# Tuning a nanobody against a Mucorineae FYR N-terminal domain protein

The target was an FYR N-terminal domain-containing protein from Mucorineae fungi, possibly just one domain of it. The site spanned strands, adjoining loops and one face of a helix.

Target sequence: MDRTVVYDRPAFHNQRYIYPVGYKVKKWYRSMVDPKSDTQYICEILDGGQEPIFRLEADDNPGDVYLGPTPTTVWTIAVRRAFAIRNMDYGHNPVGPDFFGLRKNTIAKMIQDLPNANKCKNYIWQTFKIGTTGKTARGKIFRSEDEKEMN

Starting nanobody: QVQLQESGGGSVQAGGSLKLSCAASGRTSRIVRMGWFRQAPGQDREFVATILIDGTTKYADSVKGRFTISRDNAKNTGYLQMNSLKPEDTAVYYCAAQLLSDVVLGDDFKYWGQGTQVTVSS

Modelled complex:
Amino acid sequence: MDRTVVYDRPAFHNQRYIYPVGYKVKKWYRSMVDPKSDTQYICEILDGGQEPIFRLEADDNPGDVYLGPTPTTVWTIAVRRAFAIRNMDYGHNPVGPDFFGLRKNTIAKMIQDLPNANKCKNYIWQTFKIGTTGKTARGKIFRSEDEKEMN
Amino acid sequence: QVQLQESGGGSVQAGGSLKLSCAASGRTSRIVRMGWFRQAPGQDREFVATILIDGTTKYADSVKGRFTISRDNAKNTGYLQMNSLKPEDTAVYYCAAQLLSDVVLGDDFKYWGQGTQVTVSS
């Protein structure tokens, strides 16, 4: 499915991330239904109109679709359930954008290469060197938008 | 807030069809899931069908192949097409909605209509 940058609606990006509609990745993580297993989670970004919708579904729990306003919101639910069936308590929220793969340099570069990515007014453009795996080309460390993503 | 109003209920003979509508008003742009539930006298409310904003559907086993849920986002209206109706489908049918801001798990719906009666006679 093609990924579409939504540049004319401000909720579809922040200083750190662009949220393309149609974005889809899989992440391997602890199962919410079997305490002895891991499963793949389908992480997807949908067009909610004025804001994106973050969609999460586990391969071993089909039909149970989680929807939320941020990547952290939906992953917090999944992580808490996965820990609960193991009689454990998760002490802090997951970093939702990381769980959606948005922090990976290869994904960030792919998103920046999408049409209209340079039109996202609040997004701080990243420079990636050949062979670099980190975000060493970013110069900014003060991130008010990160507080939203971490909470 | 969102308000839901069902319509299209009534009486029909077994084997007949009805189409229920659920008109939503208020903050309808945030509706991410719509559903239909039903309640027969003396029974608990039971799940019938849900549809997500992306068109994904889920049905109770008892209605699969006979009922079709749909939604028209432009009209802020959900539908339940009920074909091959049986007397055991007799119930009050409720429309339900879930908003994005409600970040709730599964089929936990916050907004409900008042219900519409469906009666299927032998």
């Amino acid at each position: 499915m093609d990924r579409t940058v939504v540049y004319d609606r401000p909720a579809f990006h922040n200083q750190r991330y662009i949220y393309p509609v149609g974005y889809k990745v899989k992440k391997w993580y602890r199962s919410m239904v079997d305490p002895k297993s891991d499963t793949q989670y389908i992480c997807e970004i949908l067009d909610g109109g004025q804001e994106p919708i973050f969609r999460l579904e586990a391969d071993d729990n089909p039909g149970d679709v989680y929807l939320g306003p941020t990547p952290t919101t939906v992953w917090t639910i999944a992580v808490r359930r996965a820990f609960a069936i193991r009689n454990m308590d998760y002490g802090h929220n997951p970093v939702g954008p990381d769980f959606f793969g948005l922090r990976k340099n290869t994904i960030a570069k792919m998103i920046q290469d999408l049409p209209n990515a340079n039109k996202c007014k609040n997004y701080i453009w990243q420079t990636f060197k050949i062979g670099t795996t980190g975000k060493t080309a970013r110069g900014k460390i003060f991130r008010s938008e990160d507080e939203k993503e971490m909470n | 807030q969102v308000q839901l109003q069902e319509s299209g209920g009534g009486s029909v003979q077994a084997g007949g069809s009805l189409k229920l509508s659920c008109a939503a008003s208020g903050r309808t742009s945030r509706i991410v899931r719509m559903g239909w539930f039903r309640q027969a006298p003396g029974q608990d409310r039971e799940f019938v069908a849900t549809i997500l904003i992306d068109g994904t559907t889920k049905y109770a086993d008892s209605v699969k192949g006979r009922f079709t849920i749909s939604r028209d986002n432009a009209k802020n209206t959900g539908y339940l097409q009920m074909n091959s109706l049986k007397p055991e489908d007799t119930a009050v049918y409720y429309c339900a909605a879930q908003l994005l801001s409600d970040v709730v798990l599964g089929d936990d719906f916050k907004y409900w209509g008042q219900g519409t009666q469906v009666t299927v006679s032998s």

All structures and outcomes here were predicted by a model, and none was measured experimentally. Numbering is sequential along each chain and follows no antibody scheme. Each trial mutated the best nanobody so far, called the reference.

## 1. Positions 32, 53 and 58

The mutations were valine 32 to leucine, isoleucine 53 to tryptophan and lysine 58 to glutamate. Binder Val32 had contacted target Ile53 and Leu67, binder Ile53 had met its target namesake, and Lys58 had grazed target Gly63. Predicted affinity was far lower, and no reliable pose emerged. Larger side chains may have crowded the strands, though the charge reversal could also have contributed.

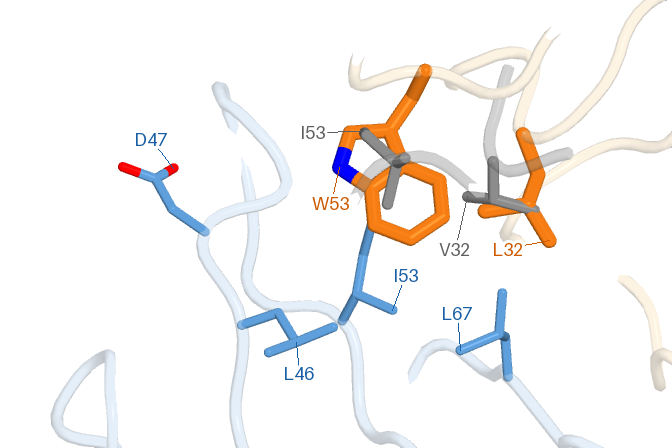
Isoleucine 53 to tryptophan and valine 32 to leucine near target Ile53 and Leu67, with old side chains gray, new ones orange and target residues blue. These views use one predicted model apiece and draw its polar contacts as dashes; some don't hold up in repeat predictions, and the text doesn't count them.

## 2. Position 102

Aspartate 102 to valine changed a CDR3 residue with no steady target contact. It scored below the reference. Valine only brushed target Pro69 and Thr73, probably burying too little surface to help.

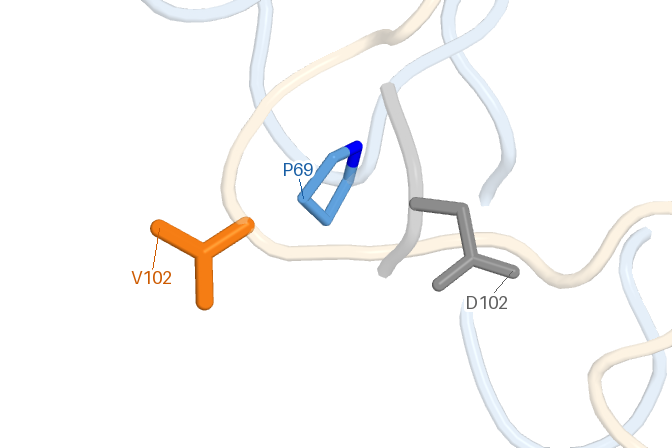
Aspartate 102 to valine near target Pro69, with the old binder overlaid on the new pose.

## 3. Positions 53, 56 and 100

This trial combined isoleucine 53 to phenylalanine, threonine 56 to tryptophan and leucine 100 to valine. Binder Ile53 had touched target Ile53, Thr56 had skimmed target Arg55, and Leu100 had rested against target Glu51, Ile53, Gly68 and Pro69. The modelled interaction got much weaker, and the nanobody could not be placed confidently. Added CDR2 bulk or shorter reach at position 100 could have been responsible.

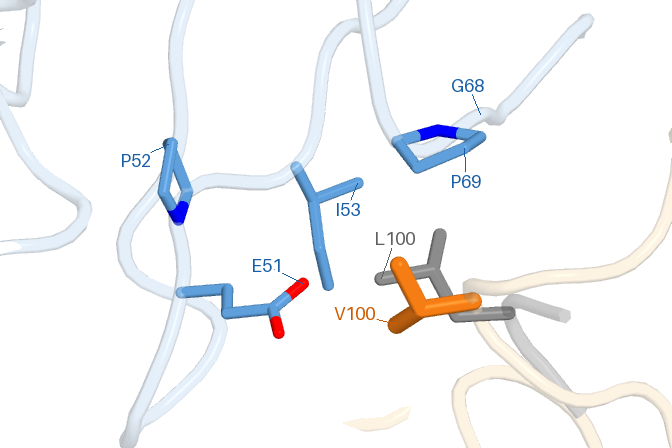
Leucine 100 to valine near target Glu51, Ile53 and Pro69.

## 4. Positions 29, 30 and 53

Serine 29 to aspartate came with arginine 30 to leucine and isoleucine 53 to threonine. The old residues had, respectively, grazed target Gly48, formed a salt bridge with target Glu51 and contacted target Ile53. The variant scored far below the reference, with no dependable pose. Losing charge pairing and hydrophobic surface together was a plausible cause.

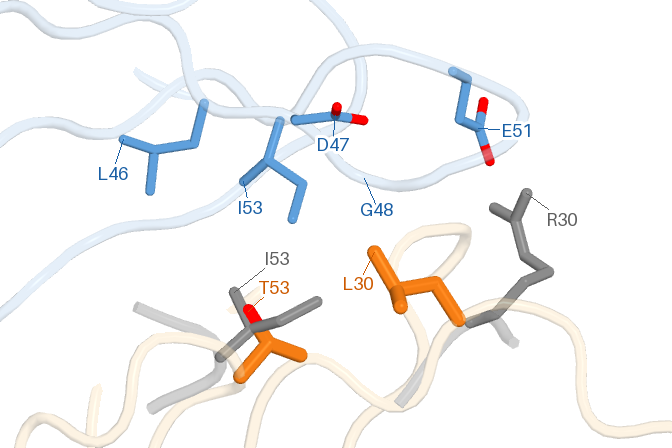
Arginine 30 to leucine and isoleucine 53 to threonine near target Glu51 and Ile53.

## 5. Positions 103, 104 and 105

CDR3 received valine 103 to isoleucine, valine 104 to alanine and leucine 105 to proline. On the target helix, Val103 had touched Thr73 and Ile77, and Leu105 had touched Ile77 and Arg81. Binder Val104 had no steady partner. Predicted affinity was higher, and this became the reference.

Ile103 added target Pro69, while Pro105 lay against target Tyr66 and Arg81. Isoleucine's extra carbon and proline's stiffer backbone may have improved the fit, but neither was tested alone.

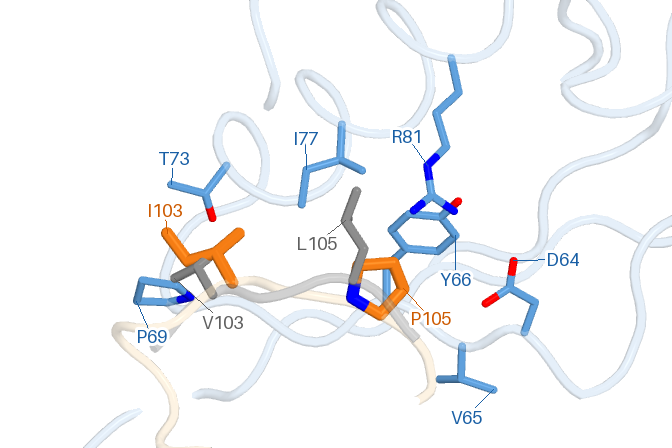
Valine 103 to isoleucine and leucine 105 to proline near target Tyr66, Pro69 and Arg81.

## 6. Positions 30, 102 and 110

The mutations were arginine 30 to serine, aspartate 102 to valine and lysine 110 to aspartate. Only Arg30 had a steady partner, target Glu51. The set was predicted to weaken binding greatly.

The pose shifted: Val102 met target Thr73 and Ile77, and Ile103 formed a backbone hydrogen bond with target Leu67. However, Ser30 hardly reached Glu51, and binder Arg33 lost its hydrogen bond to the target Val65 backbone. Those losses, or the charge reversal at 110, may have outweighed the gains.

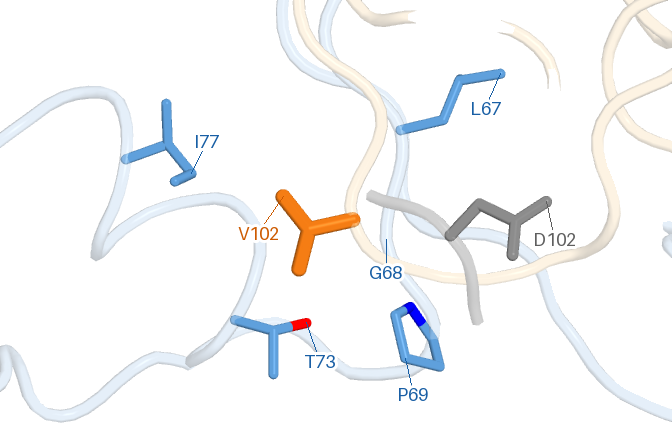
Aspartate 102 to valine near target Thr73 and Ile77, with the old binder overlaid on the new pose.

## 7. Position 30

Arginine 30 to tryptophan replaced the salt-bridge partner of target Glu51. The modelled interaction got weaker. Tryptophan still leaned on Glu51, but a neutral ring was probably a poor substitute for a complementary charge.

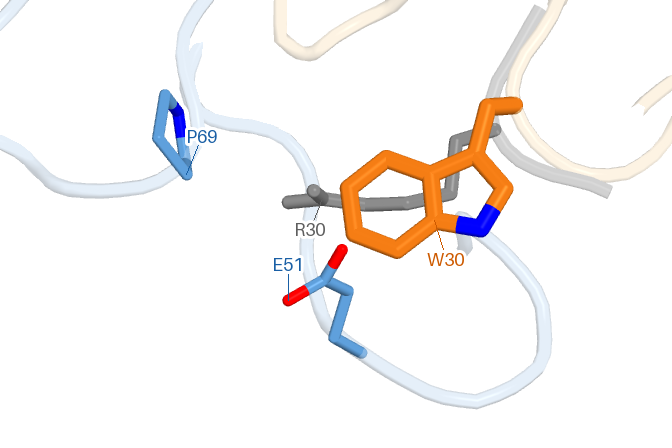
Arginine 30 to tryptophan near target Glu51 and Pro69.

## 8. Position 102

Aspartate 102 to valine was tried alone on the trial 5 reference, where Asp102 still lacked a steady contact. Predicted affinity was lower.

In a shifted pose, Val102 reached target Thr73 and Ile77, Ile103 paired backbones with target Leu67, and Lys58 formed a salt bridge with target Asp64. Binder Arg33, Leu52 and Ile103 lost contact with target Val65, Leu67 and Pro69, respectively, so the move apparently cost more than it returned.

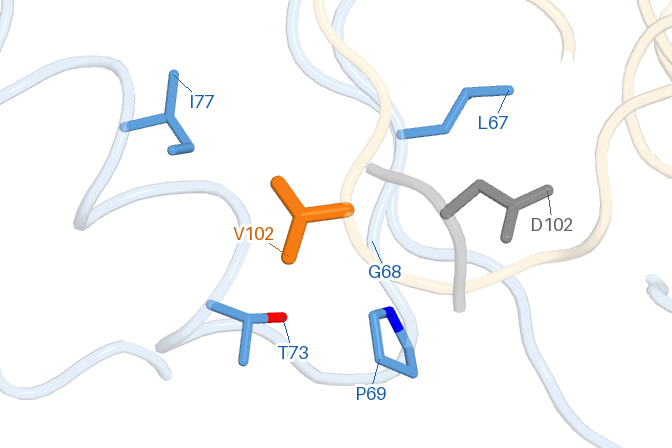
Aspartate 102 to valine near target Leu67, Thr73 and Ile77, with the old binder overlaid on the new pose.

## 9. Positions 30, 98 and 107

Arginine 30 to serine was joined by glutamine 98 to asparagine and aspartate 107 to valine. Arg30 had paired with target Glu51, while the others had no steady contacts. The result scored below the reference.

Ser30 hydrogen-bonded to the target Gly48 backbone and Val107 grazed target Arg81. These perhaps failed to repay the lost salt bridge and binder Arg33's lost hydrogen bond.

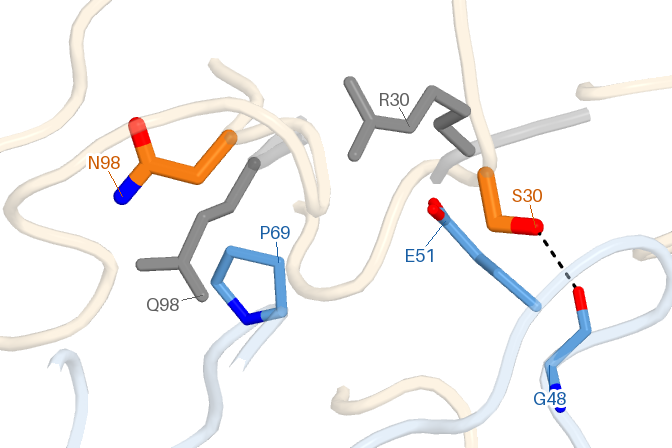
Arginine 30 to serine and glutamine 98 to asparagine, with target Gly48 and Glu51.

## 10. Position 52

Leucine 52 to phenylalanine altered a CDR2 residue seated on target Val65 and Leu67. Predicted affinity was much lower, and the binding pose became uncertain. The larger, rigid ring probably did not fit leucine's space.

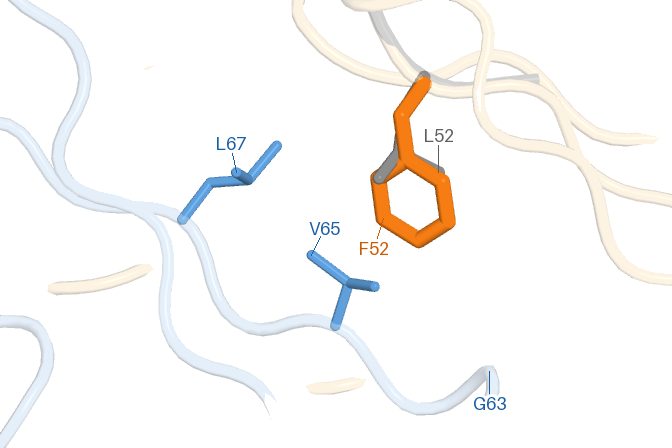
Leucine 52 to phenylalanine near target Val65 and Leu67.

## 11. Positions 30, 98 and 102

This trial combined arginine 30 to serine, glutamine 98 to asparagine and aspartate 102 to valine. Of these, only Arg30 had steadily engaged the target, at Glu51. The combination was predicted to strengthen binding and became the reference.

The pose shifted, with Ser30 hydrogen-bonding to target Glu51 and the Gly48 backbone, and Val102 resting on target Thr73 and Ile77. Binder Lys58 paired with target Asp64 and Ile103 with the target Leu67 backbone, although Arg33 lost its hydrogen bond. A small polar residue at 30 may have suited this pose. Each mutation had appeared in lower-scoring variants, so the benefit seemed to depend on the combination; contacts did not explain any role for Asn98.

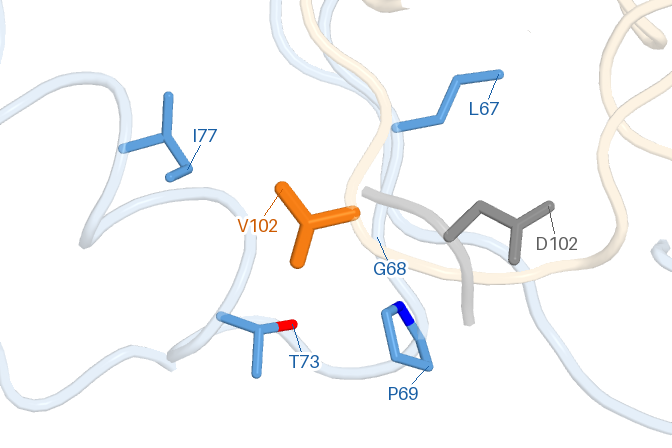
Aspartate 102 to valine near target Pro69, Thr73 and Ile77, with the old binder overlaid on the new pose.

## 12. Positions 54, 56 and 101

The mutations were aspartate 54 to glutamate, threonine 56 to serine and serine 101 to leucine. Asp54 had formed a salt bridge with target Arg55. Thr56 had brushed target Arg55, Gly63 and Val65, and Ser101 target Leu67 through Pro69. This scored far below the reference.

Glu54 kept the bridge, Ser56 lost contact and Leu101 remained peripheral. The contacts did not explain so large a drop.

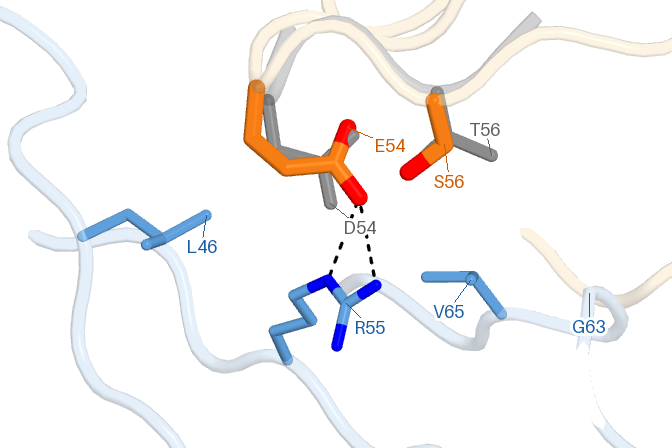
Aspartate 54 to glutamate and threonine 56 to serine near target Leu46, Arg55 and Val65.

## 13. Position 107

Aspartate 107 to valine changed a CDR3 residue without a steady target partner. The modelled interaction got much stronger, making this the reference.

Valine itself only skimmed target Arg81, but the binder's Pro105 backbone gained a hydrogen bond to that arginine, and Thr56 settled onto target Val65. The effect was probably indirect, through loop positioning, and dependent on context, since the same mutation had not rescued trial 9.

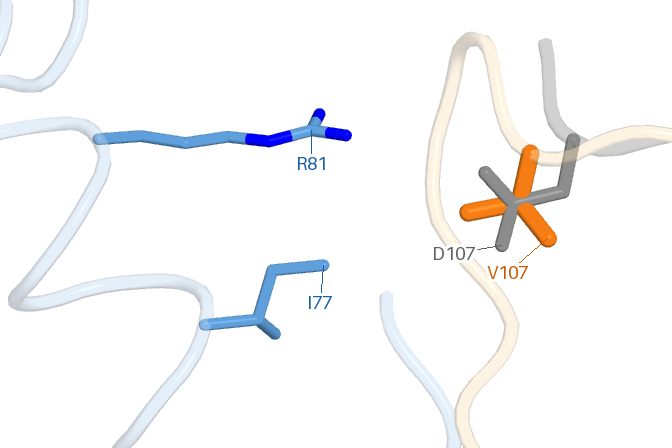
Aspartate 107 to valine near target Ile77 and Arg81.

## 14. Positions 30, 58 and 100

Serine 30 to tyrosine came with lysine 58 to aspartate and leucine 100 to arginine. Ser30 had bonded to the target Gly48 backbone, Lys58 had paired with target Asp64, and Leu100 had covered target Glu51, Ile53 and Pro69. Predicted affinity was far lower.

Tyr30 kept the hydrogen bond, but Asp58 lost the salt bridge. Arg100 paired with target Glu51 while leaving Ile53 and Pro69. Lost hydrophobic packing and like charges near target Asp64 were both plausible causes.

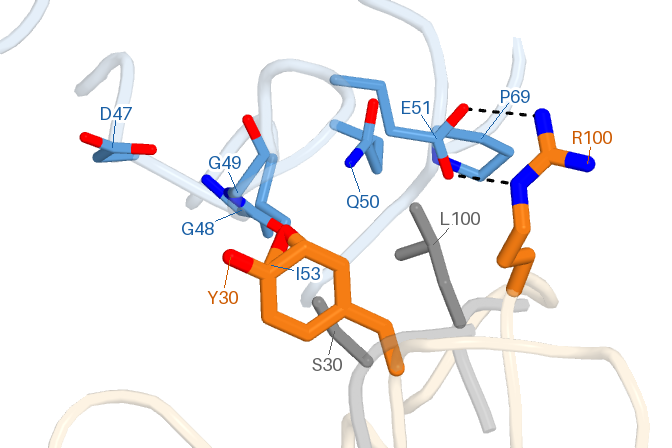
Leucine 100 to arginine and serine 30 to tyrosine near target Gly48, Glu51 and Ile53.

## 15. Positions 52, 54 and 102

This trial combined leucine 52 to isoleucine, aspartate 54 to asparagine and valine 102 to isoleucine. Leu52 had touched target Val65, Asp54 target Arg55, and Val102 target Thr73 and Ile77. The set was predicted to weaken binding sharply, leaving no trustworthy pose. Neutralizing the salt-bridge partner of Arg55 was one possible reason, and altered aliphatic shape another.

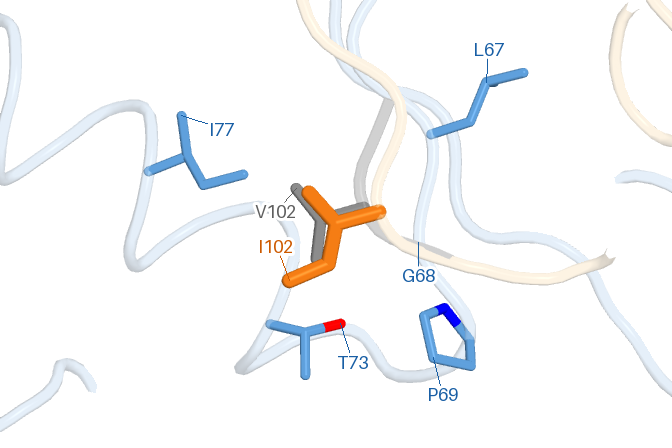
Valine 102 to isoleucine near target Thr73 and Ile77.

## 16. Positions 30, 101 and 107

The mutations were serine 30 to glycine, serine 101 to glycine and valine 107 to serine. Ser30 had bonded to target Gly48, while Ser101 had brushed target Leu67 through Pro69 and Val107 target Arg81. The variant scored below the reference.

The Gly48 hydrogen bond disappeared, Ser107 made no steady contact, and Thr56 lost its packing against target Val65. The glycines may also have loosened the loops.

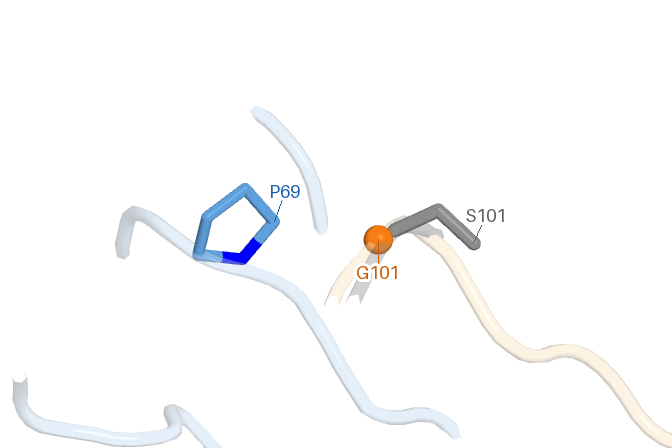
Serine 101 to glycine near target Pro69.

## What this target wants

The best design came from trial 13 and scored far above the start. It carried Ser30, Asn98, Val102, Ile103, Ala104, Pro105 and Val107, and its interface was confidently predicted.

Final sequence: QVQLQESGGGSVQAGGSLKLSCAASGRTSSIVRMGWFRQAPGQDREFVATILIDGTTKYADSVKGRFTISRDNAKNTGYLQMNSLKPEDTAVYYCAANLLSVIAPGVDFKYWGQGTQVTVSS

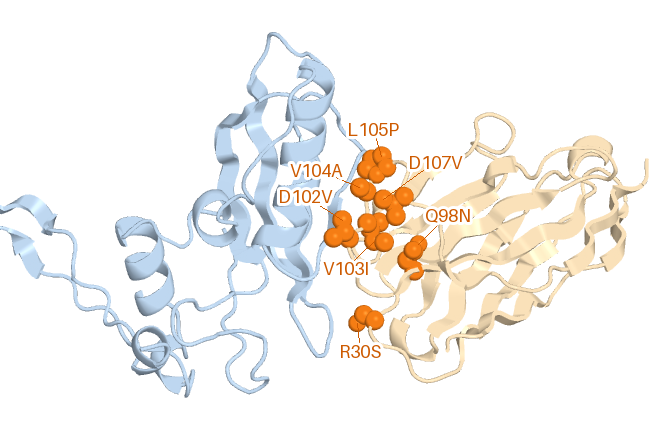
The final complex, with the target pale blue, the binder pale orange and side chains differing from the start as orange spheres.

The predictions favored modest aliphatic side chains over the target's hydrophobic surface: binder Val32, Ile53 and Leu100 around target Ile53, and Leu52, assisted by Thr56, on target Val65. Alongside these, binder Asp54 and Lys58 supplied opposite charges for target Arg55 and Asp64.

In CDR3, they favored Val102 against the helix, Ile103 pairing backbones with target Leu67, Ala104 and Pro105 on target Tyr66, and valine over aspartate at 107. Val102 and the small hydrogen-bonding Ser30 were favored only in combination, together with Asn98.

The predictions argued against phenylalanine at 52 and tryptophan at 30. Less certainly, because the mutations came in groups, they also disfavored aromatic bulk at binder 53, removing or reversing the charges at 54 and 58, and shortening or charging Leu100.